# Editing an antibody Fv against ribosomal protein bS20

The target is small ribosomal subunit protein bS20 from the PVC group of bacteria: MPNIKSAKKRLLTSEKSRQGNKSVKSRITTTRRKFISAVAGDDKTAADAAFGTFCSALDKGVKRGAIKKNNANRRKSRAAARLSSGFAA

The starting Fv is: VH: EVQLLESGPELVRLGASVKVSCKASGYNFDYATFYWVKQSHGKSLEWIGYIFAVGNFTSYNQKFKGKATLTVDKSSSTAFMHLNSLTSEDSAVYYCARFFLDIESDEDFLYWGQGTSVTVSS VL: DIVMTQAAPSVPVTPGESVSISCRSSKSLLDDDGDRLLYWFLQRPGQSPQLLIYRASNRASGVPDRFSGSGSGTAFTLRISKVEAEDVGVYYCMQIYEEPYTFGGGTKLDVK

A model of the two together, with the target as the first chain:
């Protein structure tokens, strides 16, 4: 007879992981939008801060297993390249 | 215009180290993203890694971890690649390349340096 | 690692003809924004690489309109219409979708 306590614990742990990953992915999306907006503006300090916040959200996503490291690195690389163009000269 | 000028050819001994430089001009260095690429004997290209001047974030191809170290010096607008413990397999042309995206035109730019030949001799 | 395959190591061509160069990736290069992260370069003899096509289908600034890129999923094509003598060199595809970034083996365009 299977251990019902153990099966219930695994179900609850899985649901917590899904909810946590959803929140982390939402944060990644929100910080990306803010970063793109900030680069379109003319405030270098705000754009630098938004870049840092977006990269931090990606790092947390990797730690939580919500996204893979290669996904995070790809997004960081493309964000850095956007920042480079927005404040040339 | 964006220009990348790499340091000149290097002839070095087995086990020595070399530092290749990549001087950028014609744009704001503070936000540059630099790729480093190896090309052996008219073979295909291998990505070594990249570095963002903003934040000094680096990422390496696992094959080159421990072999290559990427740095930037903003005061001289120069990116560097340090290769240690050189062997004959490190003999190659090494390119730096600058990658950026123009937000207004949604255009990608990738400019290449002229290449630095490194020859490792016994 | 994503394997980039250029099946043809060389293609002979006569000036004025058109040619297609193929590149295949071992997995999709489509990112979250809908961009295909596939790039084409030309390396002329004795020169460093030059960007021709970015994100699969976009011609880089200063590249003649006889160059065009297409493809979806894992199969990509560089087309050169009305080939000119200056088009001689080795053509590489590269992906920046997933580290380590990887290049195809190259296709030499042998202009006669």
């Amino acid at each position: 007879m299977p251990n019902i306590k153990s099966a219930k614990k695994r179900l609850l742990t899985s649901e917590k992981s899904r909810q946590g990953n959803k929140s982390v992915k939402s944060r990644i999306t929100t910080t990306r939008r803010k970063f793109i907006s900030a680069v379109a503006g003319d405030d270098k300090t705000a754009a630098d801060a938004a870049f840092g916040t977006f990269c931090s959200a990606l790092d947390k996503g990797v730690k939580r297993g919500a996204i893979k490291k290669n996904n995070a690195n790809r997004r960081k690389s493309r964000a850095a390249a956007r920042l480079s163009s927005g404040f040339a000269a | 215009e964006v220009q990348l000028l790499e340091s000149g050819p290097e002839l070095v001994r087995l086990g020595a180290s070399v530092k290749v430089s990549c001087k950028a001009s014609g744009y704001n260095f503070d936000y540059a993203t630099f790729y480093w690429v190896k090309q052996s004997h008219g073979k295909s290209l291998e990505w070594i890694g990249y570095i963002f001047a903003v934040g000094n974030f680096t990422s390496y191809n696992q094959k080159f971890k421990g072999k290559a170290t990427l740095t930037v010096d903003k005061s001289s607008s120069t990116a560097f690649m340090h290769l240690n413990s050189l062997t004959s397999e490190d003999s190659a042309v090494y390119y730096c390349a600058r990658f950026f995206l123009d937000i207004e035109s949604d255009e990608d730019f990738l400019y290449w340096g002229q290449g630095t030949s490194v020859t490792v001799s016994s | 690692d994503i394997v980039m395959t250029q099946a043809a190591p060389s293609v002979p061509v006569t000036p004025g003809e058109s040619v297609s160069i193929s590149c295949r990736s071992s997995k999709s290069l489509l990112d979250d924004d809908g961009d295909r992260l596939l790039y084409w370069f030309l390396q002329r003899p004795g020169q460093s690489p030059q960007l021709l096509i970015y994100r699969a289908s976009n011609r880089a600034s200063g590249v003649p309109d006889r160059f065009s890129g297409s493809g979806s999923g894992t199969a990509f094509t560089l087309r050169i219409s009305k080939v000119e003598a200056e088009d001689v060199g080795v053509y590489y595809c590269m992906q920046i979708y997933e580290e380590p970034y990887t290049f195809g083996g190259g296709t030499k365009l042998d202009v006669k």

Antibody residues carry the prefix H: or L: for the heavy or light chain, and target residues have none. Numbering is sequential along each chain, not an antibody scheme.

The site runs along the target's C-terminal helix, from Asn70 to Gly86, and takes in the tail beyond it and nearby Val39, Lys44, Asp48 and Phe51. The light chain faces the basic stretch around Arg74, Arg75 and Arg78, while the heavy chain covers the small residues Ser77, Ala80, Ala81 and Ser84.

All structures here are computer models, and the binding effects are predicted from them, not measured. Each mutant is compared with the parent sequence, meaning the best design so far, and its edits carry forward only if it does better.

## Heavy-chain loops along the C-terminal helix

The first mutant is H:Asn28→Ser + H:Leu101→Val + L:Glu99→Thr. In CDR-H1, the asparagine hydrogen-bonds to the Phe87 backbone. The CDR-H3 leucine lies against Arg78, Ala81 and Arg82, and the CDR-L3 glutamate hydrogen-bonds to Asn73. The combination is predicted to be harmful, and the model cannot place the antibody reliably. Shorter side chains may fall short of their partners, but no single edit can be blamed.

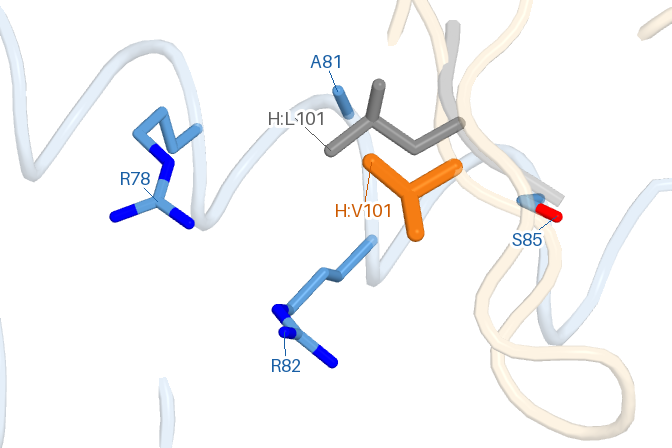
H:Leu101→Val beside Arg78, Ala81, Arg82 and Ser85, with the old side chain gray, the new one orange and target residues blue. The close-ups each come from a single predicted structure, whose polar contacts are dashed; a bond that most other predictions lack is treated as absent in the text.

Next is H:Phe57→Tyr + H:Arg98→Phe + L:Asp31→Ile. The CDR-H2 phenylalanine grazes Asn73 and Lys76, the CDR-H3 arginine hydrogen-bonds to Ser84, and the CDR-L1 aspartate skims Arg74 and Arg78. This set is also predicted to be harmful, with no dependable binding mode. Phenylalanine cannot replace the arginine's hydrogen bond, and isoleucine removes an acid near a basic patch, so either could contribute.

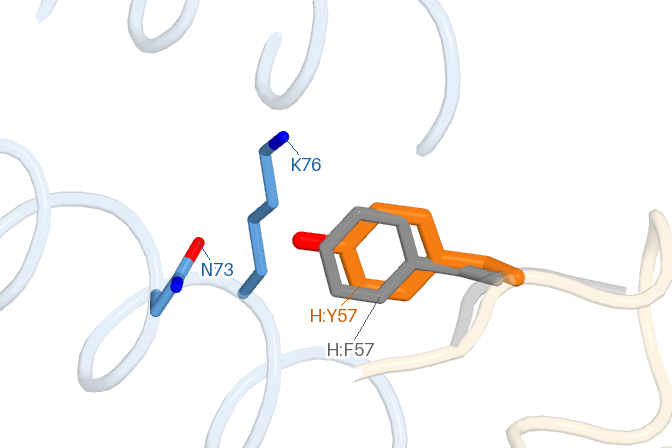
H:Phe57→Tyr near Asn73 and Lys76, with the mutant laid onto the earlier design's pose.

H:Phe99→Gly + H:Leu101→Tyr + H:Asp102→Glu reworks CDR-H3, where the phenylalanine touches Ala81, the leucine's backbone bonds to Ala81 and Ser85, and the aspartate bonds to Ser85. The change is predicted to be harmless but brings no gain, so it is dropped. Tyrosine covers Arg78 and Ala81 without those backbone bonds, the other new residues find no stable partner, and H:Tyr31 leaves Phe87. The contacts do not explain why these losses cost so little.

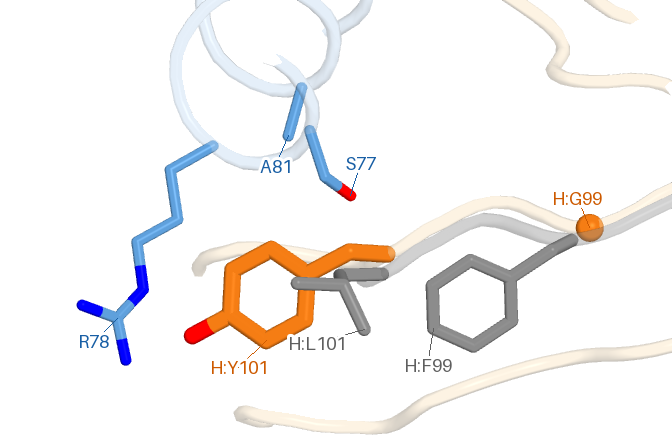
H:Leu101→Tyr and H:Phe99→Gly near Ser77, Arg78 and Ala81, with the old binder laid onto the new pose.

H:Phe52→Met replaces a CDR-H2 ring resting on Lys76, Ser77 and Ala80. The predicted effect is neutral. Methionine keeps Lys76 and Ala80, suggesting that a flexible hydrophobic chain can do much of the ring's job.

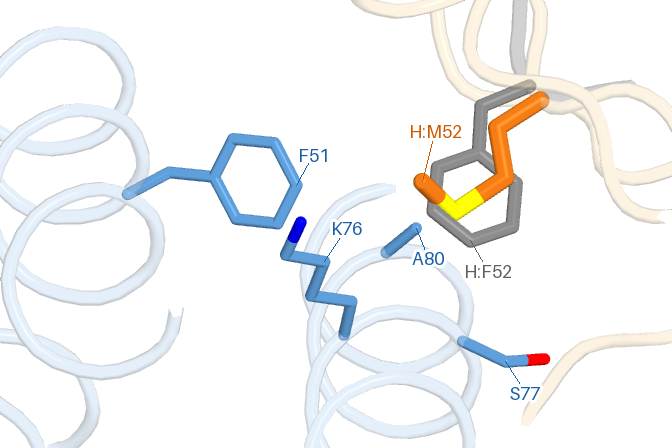
H:Phe52→Met with Phe51, Lys76, Ser77 and Ala80.

In the same loop, H:Gly55→Leu adds a side chain where there is no consistent target contact. It is predicted to be harmful, and the complex becomes too uncertain to read. In this version of the loop, glycine's small size or backbone freedom may matter.

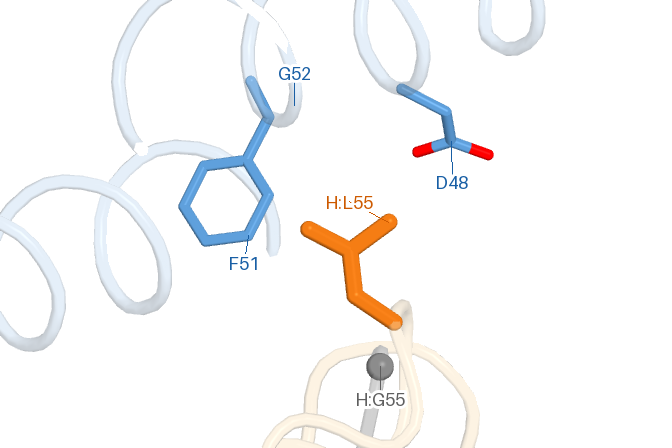
H:Gly55→Leu near the target's Asp48, Phe51 and Gly52.

## The arginine-rich face and its neighbors

H:Leu101→Val + H:Glu104→Tyr + L:Leu37→Glu spans CDR-H3 and CDR-L1. H:Leu101 sits on Arg78, Ala81 and Arg82, H:Glu104 has no regular partner, and L:Leu37 leans on Arg74 and Arg78. Together the edits are predicted to be helpful, and this mutant becomes the parent sequence.

Valine preserves the leucine's packing and backbone bonds, tyrosine just reaches Ala40, and L:Glu37 lies against Arg74. Salt bridges appear from H:Asp106 to Arg82 and from H:Asp108 to Arg78. Better charge pairing with the arginines is a plausible reason, although the responsible edit is not isolated.

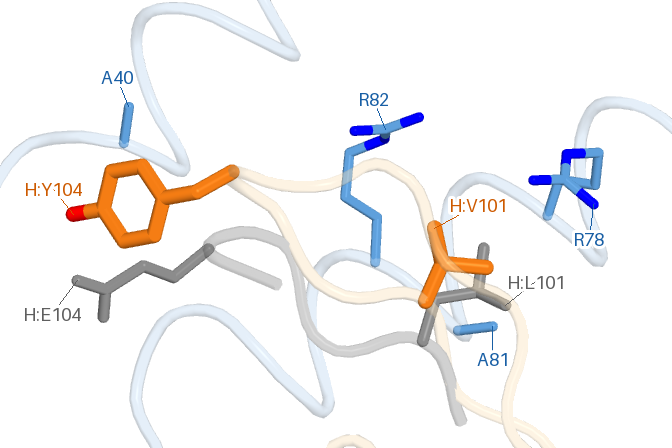
H:Leu101→Val and H:Glu104→Tyr with Ala40, Arg78, Ala81 and Arg82.

Now take H:Tyr31→Lys + H:Phe52→Val + L:Glu99→Leu. The CDR-H1 tyrosine nestles among Lys44, Asp48, Leu83, Ser84 and Phe87, hydrogen-bonding to Asp48. The phenylalanine covers Lys76, Ser77 and Ala80, and the glutamate's backbone bonds to Asn70. The mutant is predicted to be very harmful and yields no trustworthy complex. Removing both rings probably strips away much of the packing, and the new lysine may be repelled by Lys44.

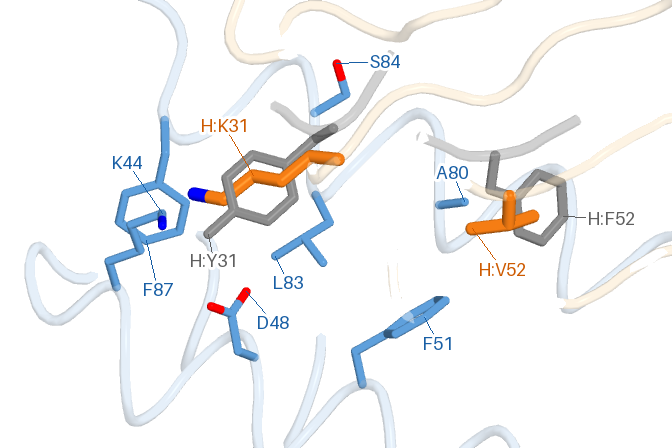
H:Tyr31→Lys and H:Phe52→Val with target residues including Lys44, Asp48, Ala80 and Phe87.

H:Asp108→Tyr exchanges a CDR-H3 acid, salt-bridged to Arg78, for an aromatic residue. This edit is predicted to be very helpful and joins the parent sequence. Tyrosine both lies against Arg78 and hydrogen-bonds to it, while L:Glu37 picks up a salt bridge to that arginine. H:Tyr35 now bonds to Ser77 and the H:Tyr31 backbone to Ser84, though L:Asp32 loses its bond to Asn71. The longer side chain may meet Arg78 in a position that lets the neighboring loops settle better.

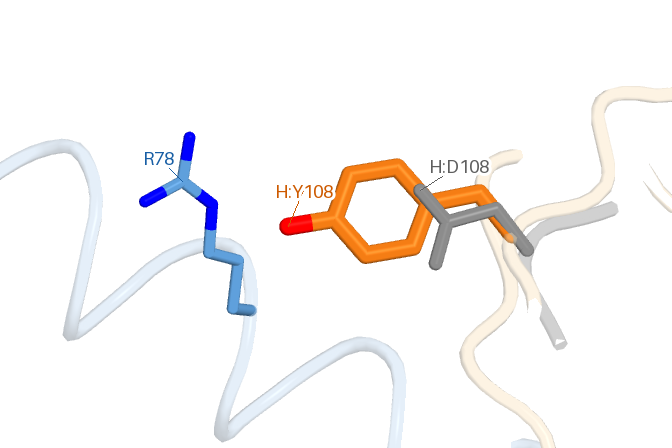
H:Asp108→Tyr beside Arg78.

H:Phe52→Met returns in this new background, where the ring still contacts Lys76, Ser77 and Ala80. Again it is predicted to be harmless, and it is not kept. Methionine only brushes Phe51, Lys76 and Ala80, so tight packing here seems dispensable.

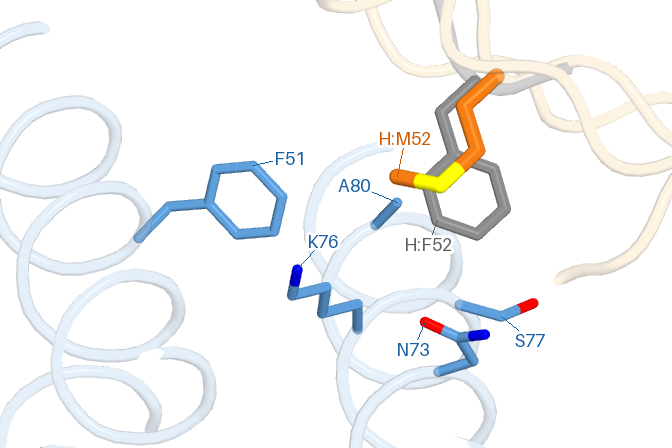
H:Phe52→Met among Phe51, Asn73, Lys76, Ser77 and Ala80.

## Where CDR-H3 and CDR-L1 meet

H:Phe99→Tyr adds a hydroxyl to the ring lying over Arg78 and Ala81. That small addition is predicted to be very harmful. The ring keeps Ala81 but loses Arg78. Although H:Phe100 gains contact with Ser85, the bonds from H:Tyr35 to Ser77 and L:Tyr97 to Lys68 disappear. Since glycine is tolerated here in an earlier combination, the likely problem is accommodating the hydroxyl more than losing ring contact.

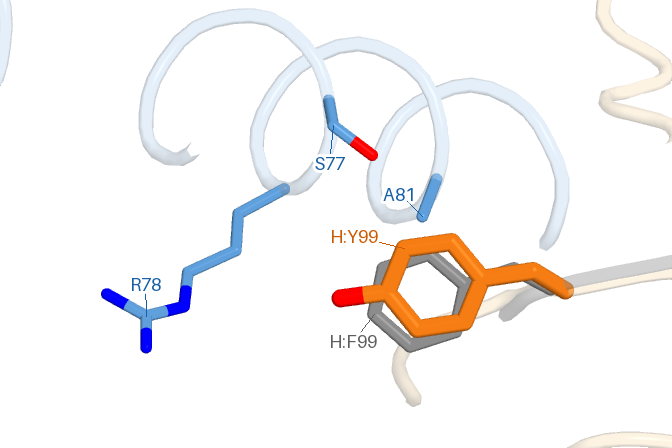
H:Phe99→Tyr with Ser77, Arg78 and Ala81.

In H:Asn28→Ser + H:Phe52→Met + H:Phe99→Tyr, the outgoing asparagine touches Ala89, and the rings cover the helix between Lys76 and Ala81. The predicted effect is again very harmful. Serine keeps Ala89 and methionine touches Ser77. Tyrosine retains the packing and even hydrogen-bonds to Ser77 and the Arg78 backbone, while L:Tyr97 again loses Lys68. The local contacts do not explain the drop, but the tyrosine's result on its own makes it the main suspect.

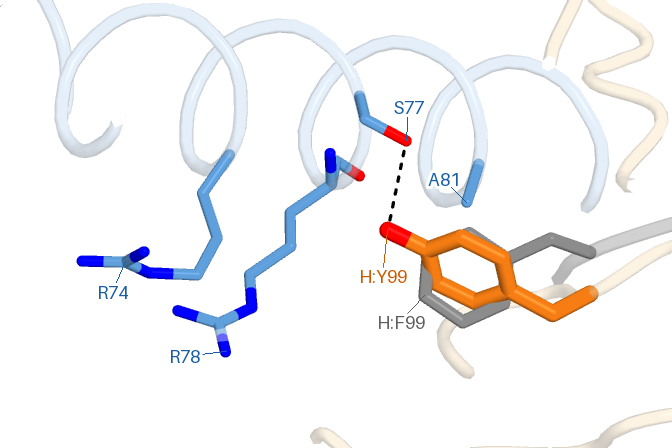
H:Phe99→Tyr with Arg74, Ser77, Arg78 and Ala81.

H:Phe52→Tyr + L:Asp33→Asn + L:Glu37→Leu alters the ring over Lys76, Ser77 and Ala80 along with two CDR-L1 acids. L:Asp33 bonds to Asn71 and pairs with Arg75, while L:Glu37 pairs with Arg74 and Arg78. These edits are predicted to be very harmful, leaving the binding mode unresolved. Neutral replacements cannot form those salt bridges, which is a likely cause, though the added hydroxyl may also count.

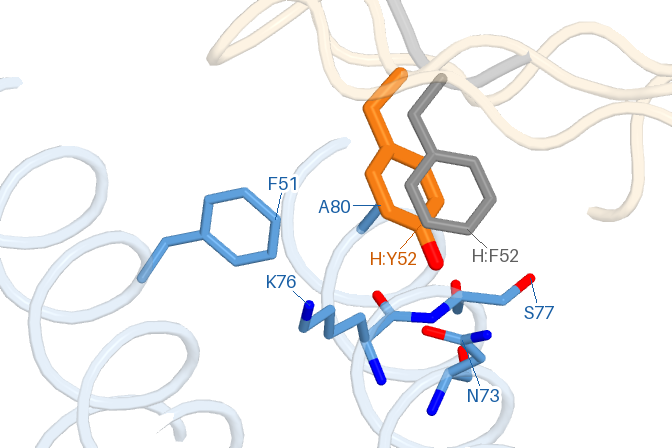
H:Phe52→Tyr among Phe51, Asn73, Lys76, Ser77 and Ala80.

With H:Tyr27→Asp + H:Phe99→Tyr + L:Tyr39→Leu, the starting contacts are H:Tyr27 on Ala88, H:Phe99 on Arg78 and Ala81, and a hydrogen bond from L:Tyr39 to Arg78. This mutant, too, is predicted to be very harmful. Aspartate only skims Ser84, tyrosine keeps just Ala81, and leucine has no lasting contact. L:Asp31 gains a salt bridge to Arg78, but H:Tyr35 loses Ser77. H:Tyr99 could account for the result, so the other edits are hard to judge.

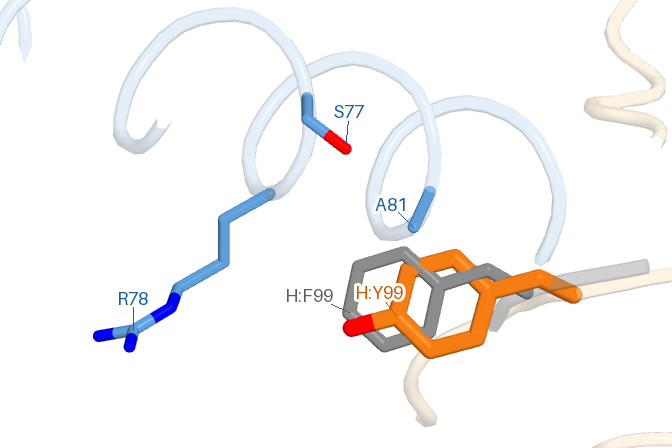
H:Phe99→Tyr beside Ser77, Arg78 and Ala81.

Then comes H:Phe100→Gly + H:Tyr108→Glu + L:Asp33→Glu. The phenylalanine rests on Ser84, the tyrosine holds Arg78, and the aspartate engages Asn71 and Arg75. The trio is predicted to be helpful, and all three edits enter the parent sequence.

H:Glu108 forms a salt bridge with Arg78, L:Glu33 keeps the aspartate's partners, and glycine lightly touches Ala81 and Ser85. H:Val101 gains packing against Arg78. In CDR-H1, H:Tyr27 moves from Ala88 to Ser84, H:Asn28 settles against Phe87, and H:Tyr31 loses its backbone bond to Ser84. Glutamate, like tyrosine, reaches farther than the original H:Asp108, and glycine may let the loop relax, but their shares cannot be separated.

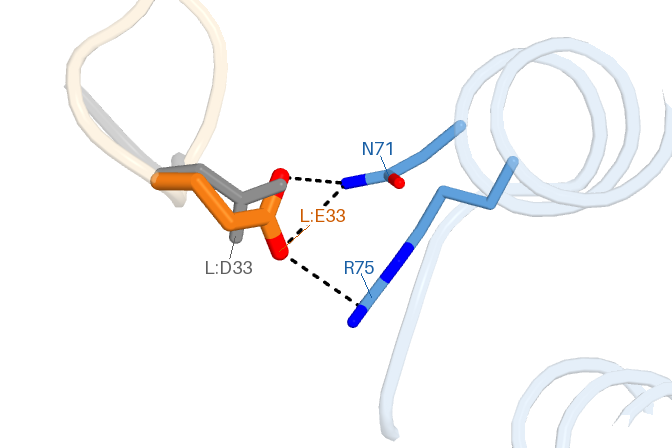
L:Asp33→Glu with Asn71 and Arg75.

## Toward Val39, Lys44 and Phe51

H:Phe52→Met + H:Gly55→Leu + H:Asp102→Gly replaces a ring on Lys76 and Ser77, a glycine without a steady partner, and an aspartate that grazes Arg82 and Ser85. The set is predicted to be harmless, and the parent sequence stands. Methionine keeps the ring's contacts, leucine reaches Phe51 and Lys76, and the backbones of H:Gly102 and H:Ser105 bond to Arg82. Losses that include the links from H:Asp30 to Lys44 and H:Tyr35 to Ser77 may cancel those gains. The earlier penalty for H:Leu55 appears to depend on context.

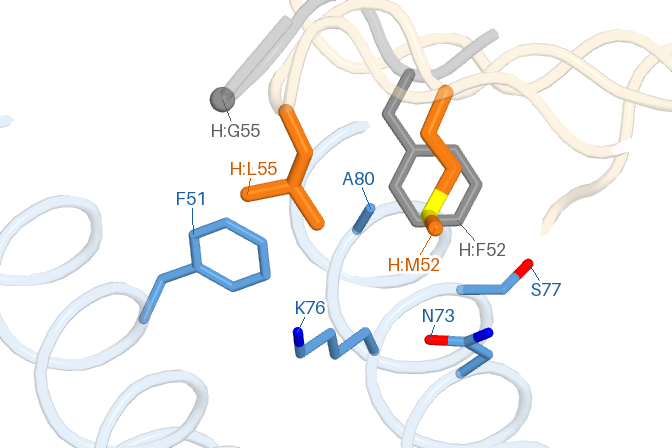
H:Phe52→Met and H:Gly55→Leu with Phe51, Asn73, Lys76, Ser77 and Ala80.

H:Glu107→Asp shortens a CDR-H3 acid that has no persistent target contact. Predicted binding is essentially unchanged. Aspartate is just as unengaged and keeps the charge, which probably explains the result, though L:Glu99 does gain a bond to Asn73.

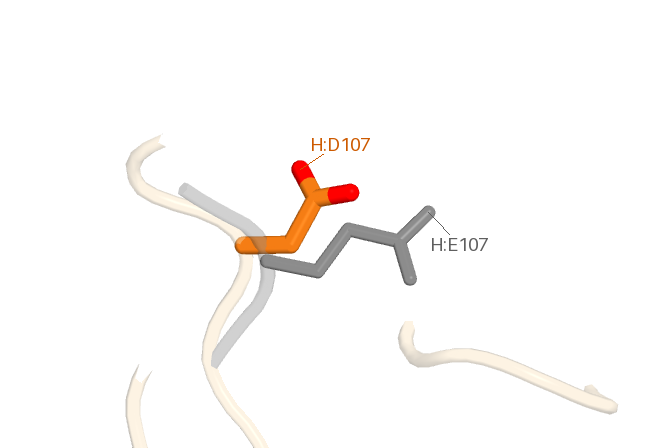
H:Glu107→Asp, with no target residue close enough to be drawn.

H:Ile103→Val trims a CDR-H3 residue that contacts Val39, Arg82, Ser85 and Gly86 and bonds to Arg82 through its backbone. The trim is predicted to be harmless and is not carried forward. Valine keeps the backbone bond and sits against Val39, Ala40 and Ser85, so either branched hydrophobic residue seems to fit.

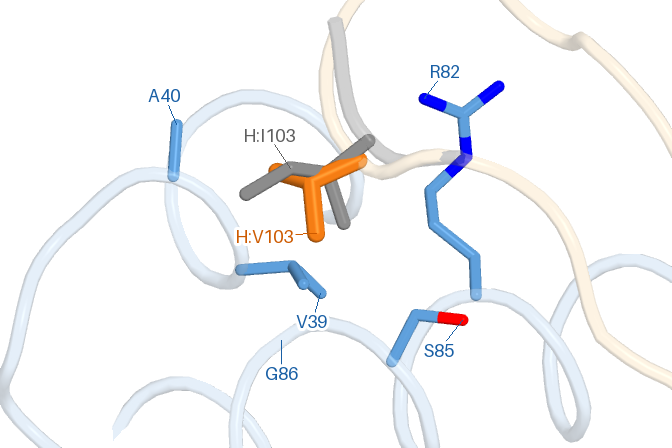
H:Ile103→Val with Val39, Ala40, Arg82, Ser85 and Gly86.

H:Tyr31→Gly removes a side chain that now hydrogen-bonds to Lys44 and Asp48 and also lies against Leu83, Ser84 and Phe87. The edit is predicted to be harmful. Glycine makes only faint contact with Ala80, Ala81, Leu83 and Ser84, while H:Val54 loses Ala80 and L:Tyr97 loses Lys68. Tyrosine probably suits this mixed patch because its ring covers the nonpolar surface while its hydroxyl can serve the charged residues.

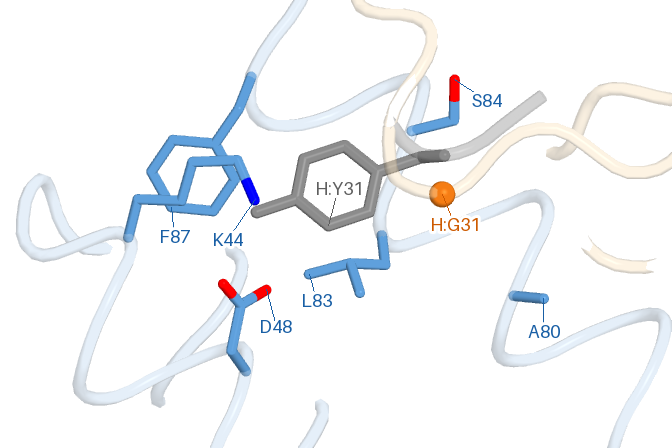
H:Tyr31→Gly with Lys44, Asp48, Ala80, Leu83, Ser84 and Phe87.

## The whole interface

The best design overall is: VH: EVQLLESGPELVRLGASVKVSCKASGYNFDYATFYWVKQSHGKSLEWIGYIFAVGNFTSYNQKFKGKATLTVDKSSSTAFMHLNSLTSEDSAVYYCARFGVDIYSDEEFLYWGQGTSVTVSS VL: DIVMTQAAPSVPVTPGESVSISCRSSKSLLDDEGDRELYWFLQRPGQSPQLLIYRASNRASGVPDRFSGSGSGTAFTLRISKVEAEDVGVYYCMQIYEEPYTFGGGTKLDVK

It carries H:Phe100→Gly + H:Leu101→Val + H:Glu104→Tyr + H:Asp108→Glu + L:Asp33→Glu + L:Leu37→Glu. It is predicted to bind far better than the starting Fv, and its interface is modelled with confidence.

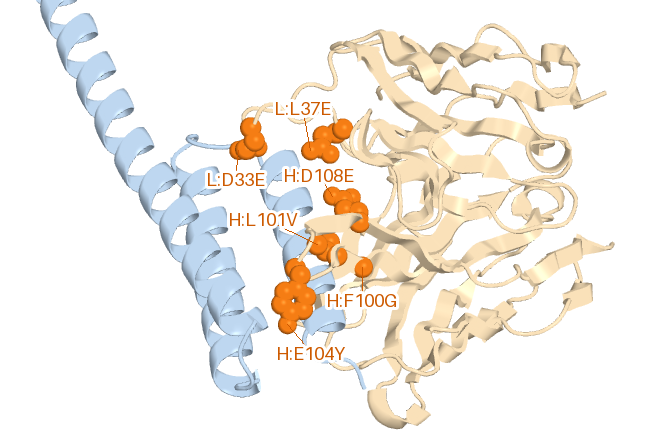
The final complex, with the target pale blue, the binder pale orange and side chains that differ from the start as orange spheres.

The predictions favor a binder that surrounds the target's arginines with acids: L:Asp31 and L:Glu37 at Arg74, L:Glu33 at Arg75, L:Glu37 and H:Glu108 at Arg78, and H:Asp106 at Arg82. Reach seems to matter as well as charge, since tyrosine at H:108 does much better than aspartate, and glutamate serves there in the best combination.

Along the rest of the site they favor hydrophobic packing supported by hydrogen bonds. That means tyrosine at H:31, phenylalanine or methionine at H:52, phenylalanine at H:99, and branched aliphatic residues at H:101 and H:103, whose backbones also bond to the helix. H:Tyr35 and H:Arg98 supply polar partners for Ser77 and Ser84, while H:102 and H:107 look more forgiving.

The clearest things to avoid are tyrosine at H:99 and loss of the ring at H:31. Neutralizing the CDR-L1 acids also looks unfavorable, though that evidence comes only from combined edits, and leucine at H:55 is at best neutral in these predictions.